Mutating a minibinder against a VRR-NUC domain-containing protein

Our target is a VRR-NUC domain-containing protein from Lachnospiraceae bacterium MD335.

Target sequence: MNLRNMKRGEDTEQIKVMRWAAGAECRYPELRWLYHVPNGGSRDSAEAIKLKNMGVKRGVSDLCLPFPHGRYHGLYIEMKYGRNRTTKEQAEFLRDMSDAGHCVAVCHDAQSAAGLIEQYINLPENGLVSFSVLKEFSCFWDEDGICHIKLPGPFA

Starting minibinder: HRYDSDARKRLPRRLMRLQKVANSPNASEDEIEDAIEDLEEFLAENPDDILSPNLRAEVEAFIREID

Computed backbone of the complex, before any changes:
């Protein structure tokens, strides 16, 4: 009902991804370096100015796996919850990263993010992420030409 | 980068149309084939200098998986 509950849902799903990644390090050691880019958590205007001057940038995706796989240079994931859409800045960042040779996606739950990360890590040389291989998920293109991945069924 | 933002803006509607008909239980083979042809024609008209090589390859893979 209110937008603050949607942000808590996003944060919860992101925490689940990081817990999954910690458990998956035994199979995929590079997941130790799956990292979150914090973006403007403070409401204090002085701290916000300092963070901006230190290089915090609006729109940078929530998660990065900075290891090349397949034909990609790295992986960027924007985390969402329910029907939430990317902001203009988030879409611009994802498009620019895609054009620069990274794999990008918007994931609407922890399970779809984990599924994408696992497919990405297992890509053969010069391979592409195939969204139809993620059959346990629904995949769709948005109006910015970015793929979204979610659990099947209606949006929450 | 040299990739044309106008082609980037015109691509998504075609992707969304193909996706919609491919996922529709009532769509005919002709409707799916028409959506594929529209998207393939768009790709032919917009060479690699306009769409990034990885995006083009991802779209071509999407078409192949439906066709």
């Amino acid at each position: 009902m209110n937008l603050r509950n949607m942000k808590r849902g996003e944060d919860t799903e992101q925490i689940k991804v990081m817990r999954w990644a910690a458990g998956a390090e035994c199979r995929y050691p590079e997941l130790r370096w799956l990292y979150h880019v914090p973006n403007g958590g403070s409401r204090d205007s002085a701290e916000a100015i300092k963070l901006k001057n230190m290089g915090v940038k609006r729109g940078v995706s929530d998660l990065c796996l900075p290891f090349p796989h397949g034909r990609y240079h790295g992986l960027y994931i924007e985390m969402k919850y329910g029907r939430n859409r990317t902001t203009k800045e988030q879409a611009e960042f994802l498009r620019d990263m895609s054009d620069a040779g990274h794999c990008v996606a918007v994931c609407h739950d922890a399970q779809s993010a984990a599924g994408l990360i696992e497919q990405y890590i297992n890509l053969p040389e010069n391979g592409l992420v195939s969204f139809s291989v993620l059959k346990e998920f629904s995949c769709f293109w948005d109006e910015d030409g970015i793929c979204h991945i979610k659990l099947p069924g209606p949006f929450a | 980068h040299r990739y044309d933002s106008d082609a980037r803006k015109r691509l998504p509607r075609r992707l969304m149309r193909l996706q919609k008909v491919a996922n529709s239980p009532n769509a005919s083979e002709d409707e799916i084939e028409d959506a594929i042809e529209d998207l393939e024609e768009f790709l032919a008209e917009n060479p690699d200098d306009i769409l990034s090589p990885n995006l083009r390859a991802e779209v071509e893979a999407f078409i192949r998986e439906i066709d």

Every structure and every effect on binding here comes from a computer model, not from measurement.

1. We begin with Pro12Asn, Ser52Ala, Ala57Thr and Glu58Gly, and this candidate is predicted to bind far worse than the starting design, our baseline. In the baseline, binder Pro12 in helix 1 rests against the target loop from Glu143 to Gly145, and loop residue Ser52 meets target Asp99. In helix 3, Ala57 touches target Leu128 and Glu58 hydrogen-bonds to target Tyr72. The model cannot place the mutant reliably, so we cannot assign blame.

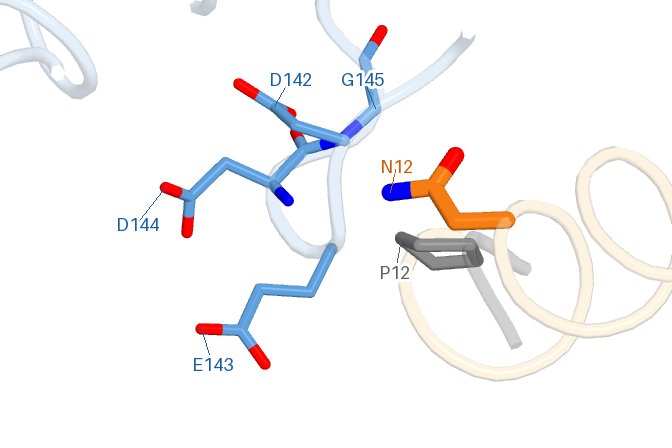
Pro12Asn beside target Asp142 to Gly145, with the old side chain in gray, the new one in orange and target residues in blue. Throughout, dashed lines are the polar contacts of just the one model drawn; a bond that most other predictions lack is treated as absent in the text.

2. With Arg8Glu, Leu15Val, Glu58Gln and Glu65Phe, predicted affinity falls sharply, and no dependable pose emerges. Binder Arg8, in helix 1, normally forms a salt bridge with target Asp99, which a glutamate would probably repel. Phenylalanine also cannot make the hydrogen bonds that binder Glu65, in helix 3, forms with target Ser130 and Ser132.

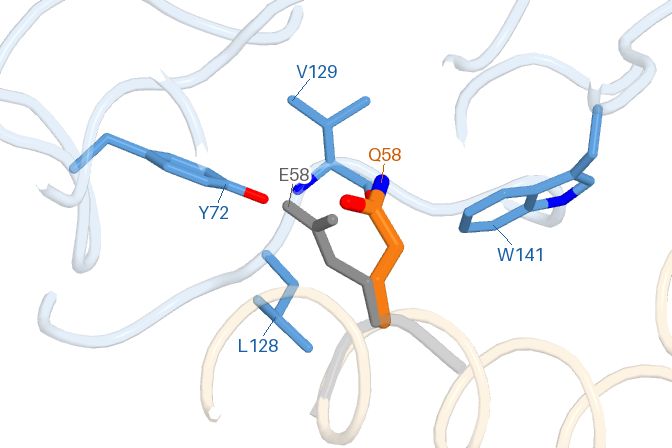
Glu58Gln with target Tyr72, Leu128, Val129 and Trp141.

3. Next come His1Asn, Arg8Asp, Pro12Leu and Glu65Ser, a combination computed to be strongly unfavorable. Binder His1 has no lasting contact to lose. The pose is uncertain, but we again put an acid where arginine pairs with target Asp99, and leucine may crowd the target loop around Glu143.

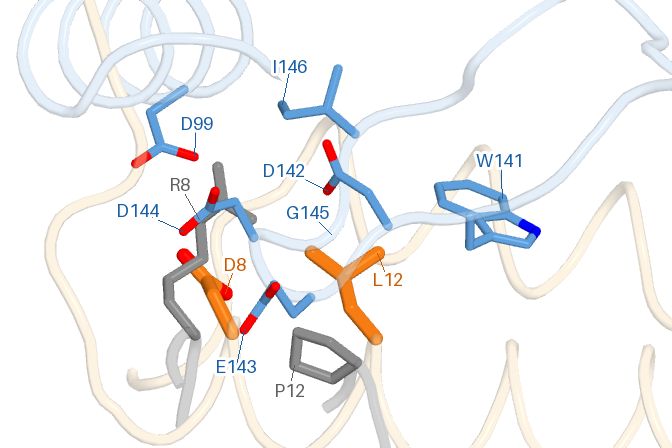
Pro12Leu and Arg8Asp, laid onto the earlier design's pose, with target Asp99 and Trp141 to Ile146.

4. The pair Pro12Gly and Gln19Asn is predicted to bind better. Gly12 only grazes the target loop that proline leaned on. Asn19, further along helix 1, keeps the hydrogen bond to the backbone of target Trp141. Meanwhile binder Arg8 gains hydrogen bonds to target Ser98 and the Asp144 backbone, so perhaps removing the proline ring lets the helix settle more favorably. Both mutations enter the baseline.

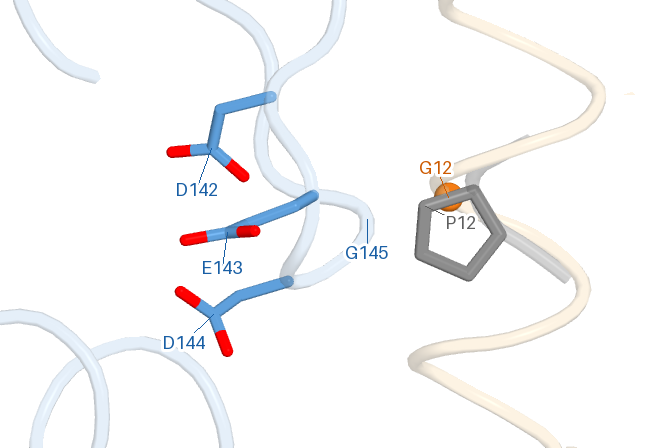
Pro12Gly beside target Asp142 to Gly145.

5. For Lys9Met, Ser52Leu, Phe62Lys and Glu65Lys, predicted affinity drops steeply, leaving no trustworthy pose. Methionine cannot keep the salt bridge from binder Lys9, in helix 1, to target Asp144. Binder Phe62, in helix 3, lies against target Phe131 and Trp141, and a charged lysine is probably a poor partner for those rings.

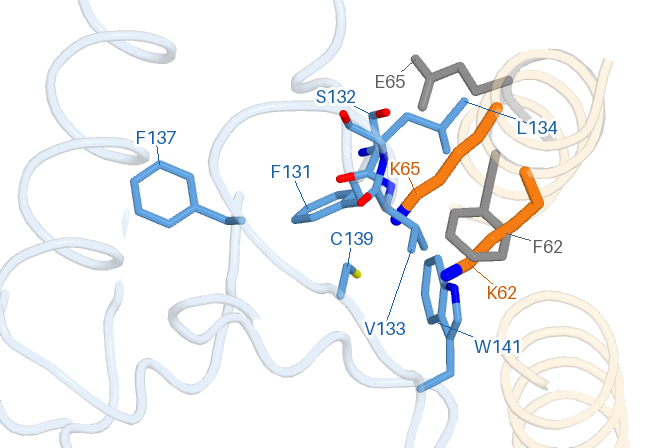
Glu65Lys and Phe62Lys, laid onto the earlier design's pose, near target Phe131, Ser132 and Trp141.

6. Lys9Arg with Ile63Val leaves predicted affinity about the same. Binder Arg9 keeps the salt bridge to target Asp144 and also reaches Glu143, while position 63 makes no steady contact either way. An extra charge pair evidently need not bring a gain, and we keep the baseline.

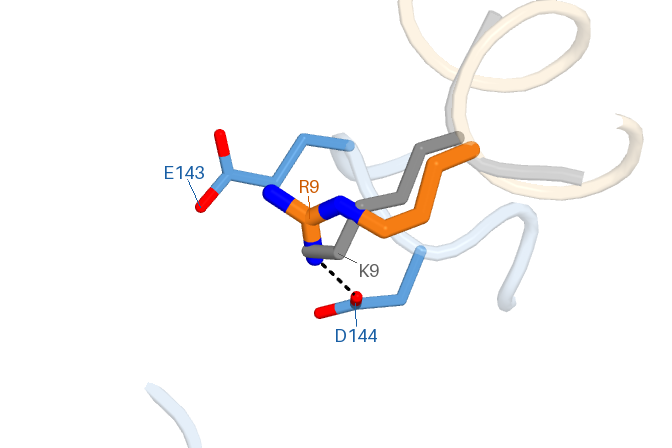
Lys9Arg with target Glu143 and Asp144.

7. Now take Arg8Ala and Phe62Asn, which together are predicted to bind worse. Alanine gives up the arginine's salt bridge to target Asp99 and its hydrogen bonds to Ser98 and the backbone of Asp144 and Gly145. Binder Asn62 still meets target Trp141 but loses Phe131. New hydrogen bonds from binder Ser52 and Asn54 apparently do not compensate.

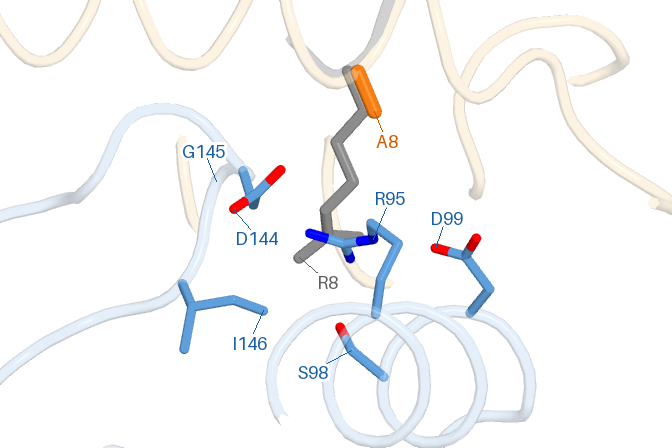
Arg8Ala with target Arg95, Ser98, Asp99 and Asp144 to Ile146.

8. Lys9Arg and Ala61Gln are computed to be roughly neutral. Binder Arg9 pairs with target Asp144, as lysine does. In helix 3, Gln61 reaches the backbone of target Val129, where alanine has no steady contact. But binder Ala57 loses touch with target Leu128, so gains and losses may cancel. The baseline stands.

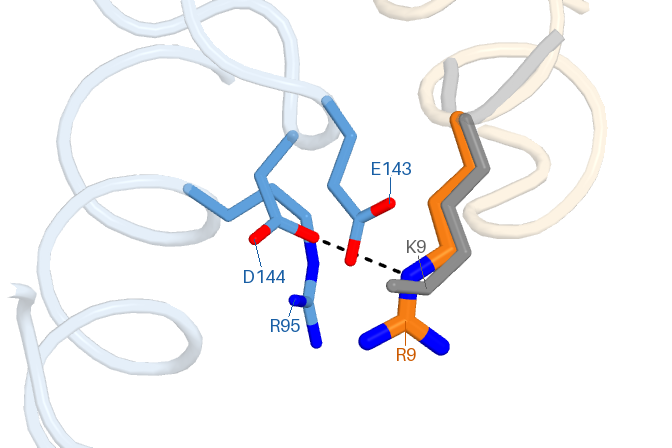
Lys9Arg with target Arg95, Glu143 and Asp144.

9. With Leu15Asp and Phe62Trp, predicted affinity again changes little. Binder position 15, in helix 1, loses its contact with target Trp141, while Trp62 spreads across target Ser130, Phe131 and Trp141. The pose shifts and binder Leu11 now meets target Trp141, possibly covering for the missing leucine. We keep neither mutation.

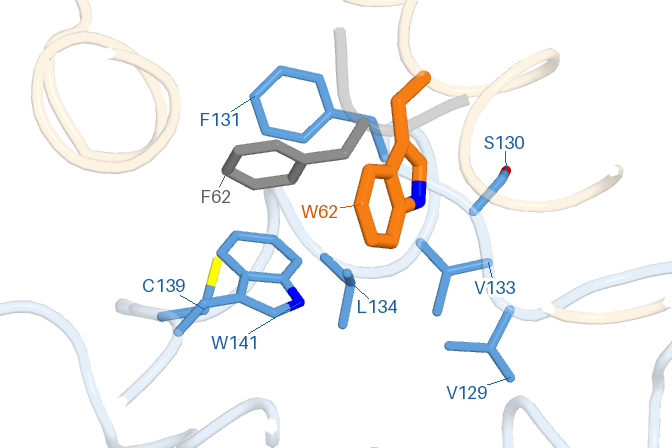
Phe62Trp near target Ser130, Phe131 and Trp141.

10. Asn19Gln with Phe62Trp is predicted to bind about as well as the baseline, which stays. Binder Gln19 preserves the hydrogen bond to the target Trp141 backbone, and Trp62 touches Trp141 but not Phe131. Either amide seems workable at position 19, which hints that glycine drives the gain in candidate 4, although no candidate tests it alone.

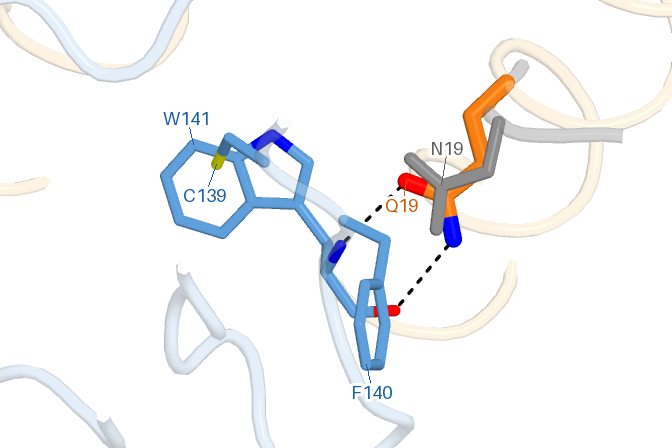
Asn19Gln with target Cys139, Phe140 and Trp141.

11. Tyr3Lys, Arg8Tyr, Gly12Arg and Asn19Met are computed to be highly unfavorable, and the binder finds no clear position. In the baseline, the binder's loop residue Tyr3 and its Arg8 both engage target Asp99. Tyrosine cannot supply the charge at 8, methionine lacks the amide at 19, and arginine at 12 may be too bulky.

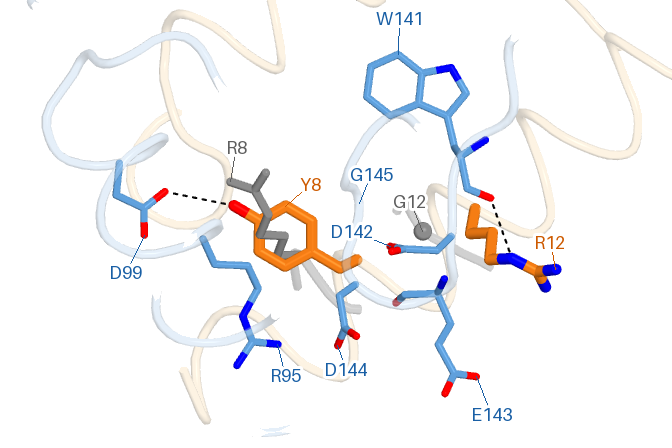
Arg8Tyr and Gly12Arg with target Arg95, Asp99 and Trp141 to Gly145.

12. When we combine Tyr3Asn, Gly12Pro, Leu15Gln and Phe62Asp, predicted affinity falls a long way. We have no reliable structure to read, and proline alone is an unlikely explanation, since the starting design docks with it. More plausibly, making binder positions 15 and 62 polar together strips the nonpolar cover from target Trp141.

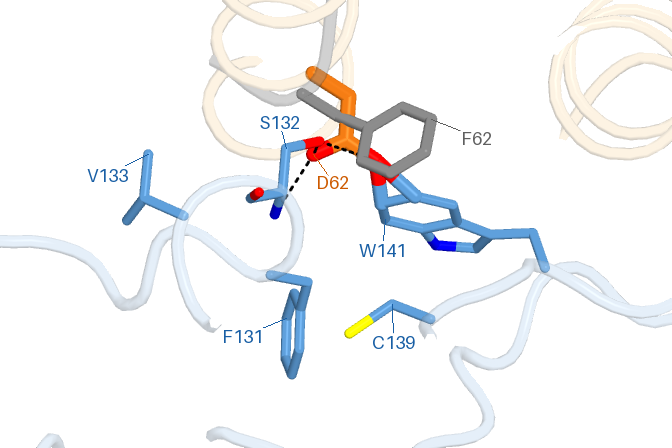
Phe62Asp near target Phe131, Cys139 and Trp141.

13. The candidate carrying Arg8Gly and Lys9Arg is predicted to bind much worse. Gly8 merely brushes target Asp144, and Arg9 no longer forms a salt bridge. Since Lys9Arg is tolerated in candidates 6 and 8, suspicion falls on Arg8Gly, which removes a polar anchor and may also loosen the helix.

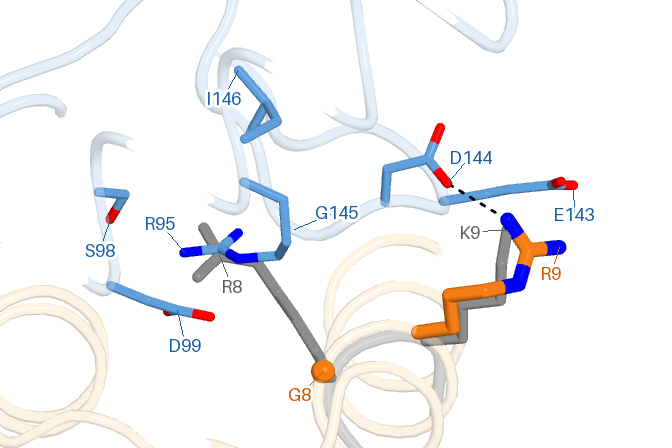
Arg8Gly and Lys9Arg with target Arg95, Ser98, Asp99 and Glu143 to Ile146.

14. Tyr3Asn, Arg8Ala, Met16Tyr and Glu65Arg bring a large fall in predicted affinity, with no credible pose. The changes at binder positions 3 and 8 both remove side chains that meet target Asp99. Met16, in helix 1, normally lies along target Asp142 and Glu143, and a rigid ring may fit there less easily.

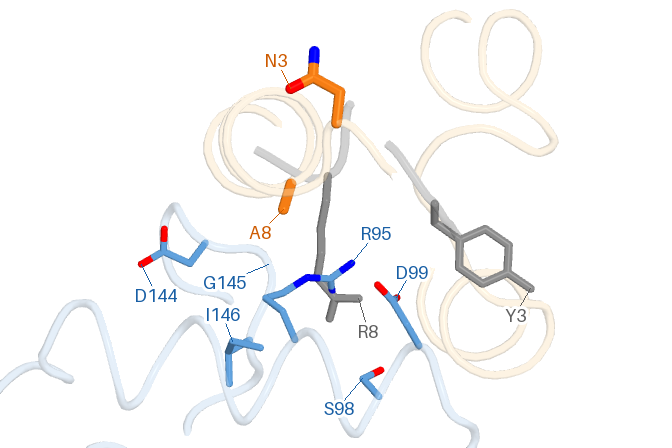
Arg8Ala and Tyr3Asn with target Arg95, Ser98, Asp99 and Asp144 to Ile146.

15. Gly12Lys together with Ala57Ile is computed to be very unfavorable. We might expect lysine to suit target Asp142 and Glu143, yet the model cannot settle on a pose. Both mutations enlarge small binder residues lying close to the target, at that acidic loop and at Leu128, so crowding at either is plausible.

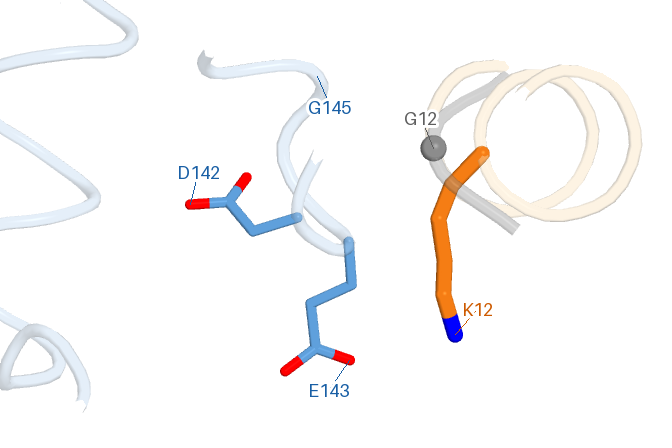
Gly12Lys with target Asp142, Glu143 and Gly145.

16. With Tyr3Phe, Leu15Ser, Asn19Glu and Glu65Lys, the binder is predicted to bind far worse. Its Ser15 now hydrogen-bonds to the target Trp141 backbone, and Glu19 trades that same bond for a salt bridge with target Lys150. But Phe3 hardly reaches target Asp99, Lys65 loses the hydrogen bonds to target Ser130 and Ser132, and binder Lys9 loses its salt bridge. These losses seem to outweigh the new contacts.

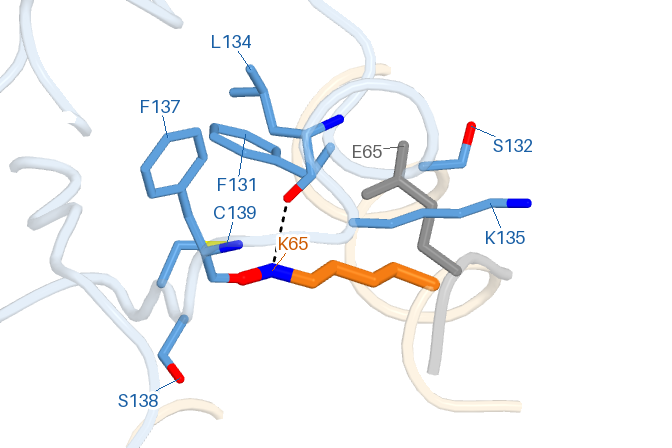
Glu65Lys near target Phe131, Ser132 and Lys135, with the old binder laid onto the new pose.

17. For Gly12Gln and Glu65Asn, predicted affinity falls heavily and the placement becomes unreliable. Glutamine adds bulk beside the target's acidic loop, while the shorter, neutral asparagine may not sustain the hydrogen bonds to target Ser130 and Ser132. Either could be responsible.

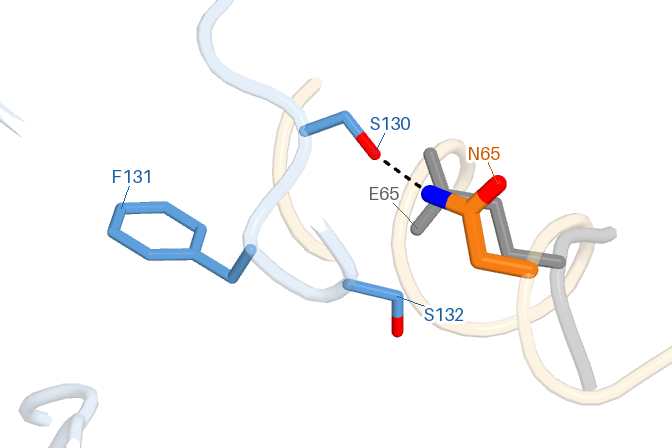
Glu65Asn with target Ser130, Phe131 and Ser132.

18. Lys9Arg, Glu58Val, Ala61Gln and Phe62Tyr are computed to be favorable. Binder Arg9 forms salt bridges with target Glu143 and Asp144. Val58 gives up the hydrogen bond to target Tyr72 but stays against Phe131, and Gln61 bonds to the backbone of target Leu128 and Val129. Tyr62 keeps target Trp141 and exchanges Phe131 for Ser132. Because Arg9 and Gln61 are neutral in candidate 8, Val58 or Tyr62 probably matters, perhaps by better suiting this aromatic patch. All four join the baseline.

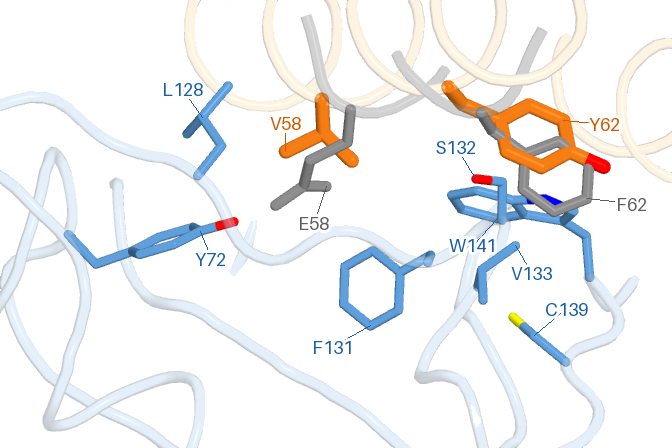
Glu58Val and Phe62Tyr near target Tyr72, Phe131, Ser132 and Trp141.

19. Arg8Gln, Asn19Val, Asn54Val and Glu65Arg are predicted to bind far worse than that baseline, and yield no convincing pose. Glutamine lacks the charge to pair with target Asp99. Valine side chains cannot hydrogen-bond as binder Asn19 does with the target Cys139 backbone, or as Asn54, in helix 3, does with the backbone of target Ser98 and His102. We discard these mutations.

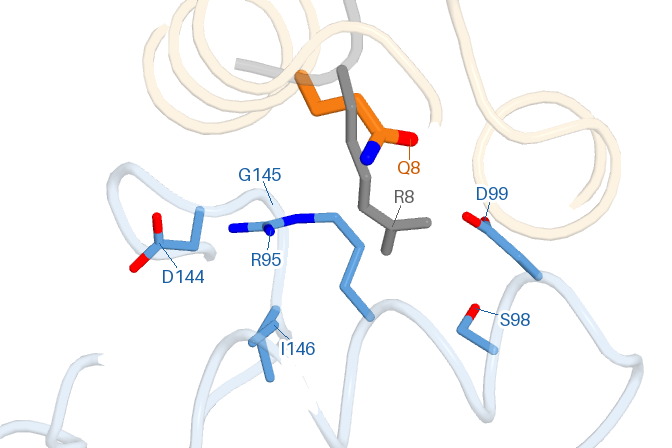
Arg8Gln with target Arg95, Ser98, Asp99 and Asp144 to Ile146.

Our best design is therefore candidate 18, carrying Lys9Arg, Pro12Gly, Gln19Asn, Glu58Val, Ala61Gln and Phe62Tyr. It has a confidently modelled interface and is predicted to bind far better than the start.

Final sequence: HRYDSDARRRLGRRLMRLNKVANSPNASEDEIEDAIEDLEEFLAENPDDILSPNLRAVVEQYIREID

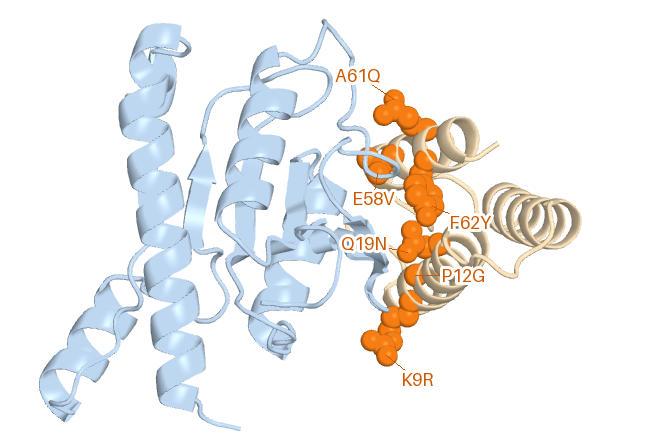
The whole final complex, with the target in pale blue, the binder in pale orange and side chains that differ from the start as orange spheres.

So what does this target want? Remembering that every mutation comes with others, the predictions favor arginine at binder position 8, linking target Ser98 and Asp99 to the backbone of Asp144 and Gly145. They favor lysine or arginine at 9 beside the target's acidic loop, and glycine at 12.

Around target Trp141, they favor an aromatic residue at binder position 62, supported by Leu15 and Met16, and an amide at 19 to bond with the target backbone. In helix 3, the best design offers valine at 58 to target Phe131, amides at 54 and 61 to backbone groups, and glutamate at 65 to target Ser130 and Ser132.

The predictions argue against replacing binder Arg8 or Glu65, adding bulk at 12, or putting a charged or small polar residue at 62. Every candidate that does so is predicted to bind worse, as is every one altering Tyr3 or Ala57, though these may share the blame with their companions.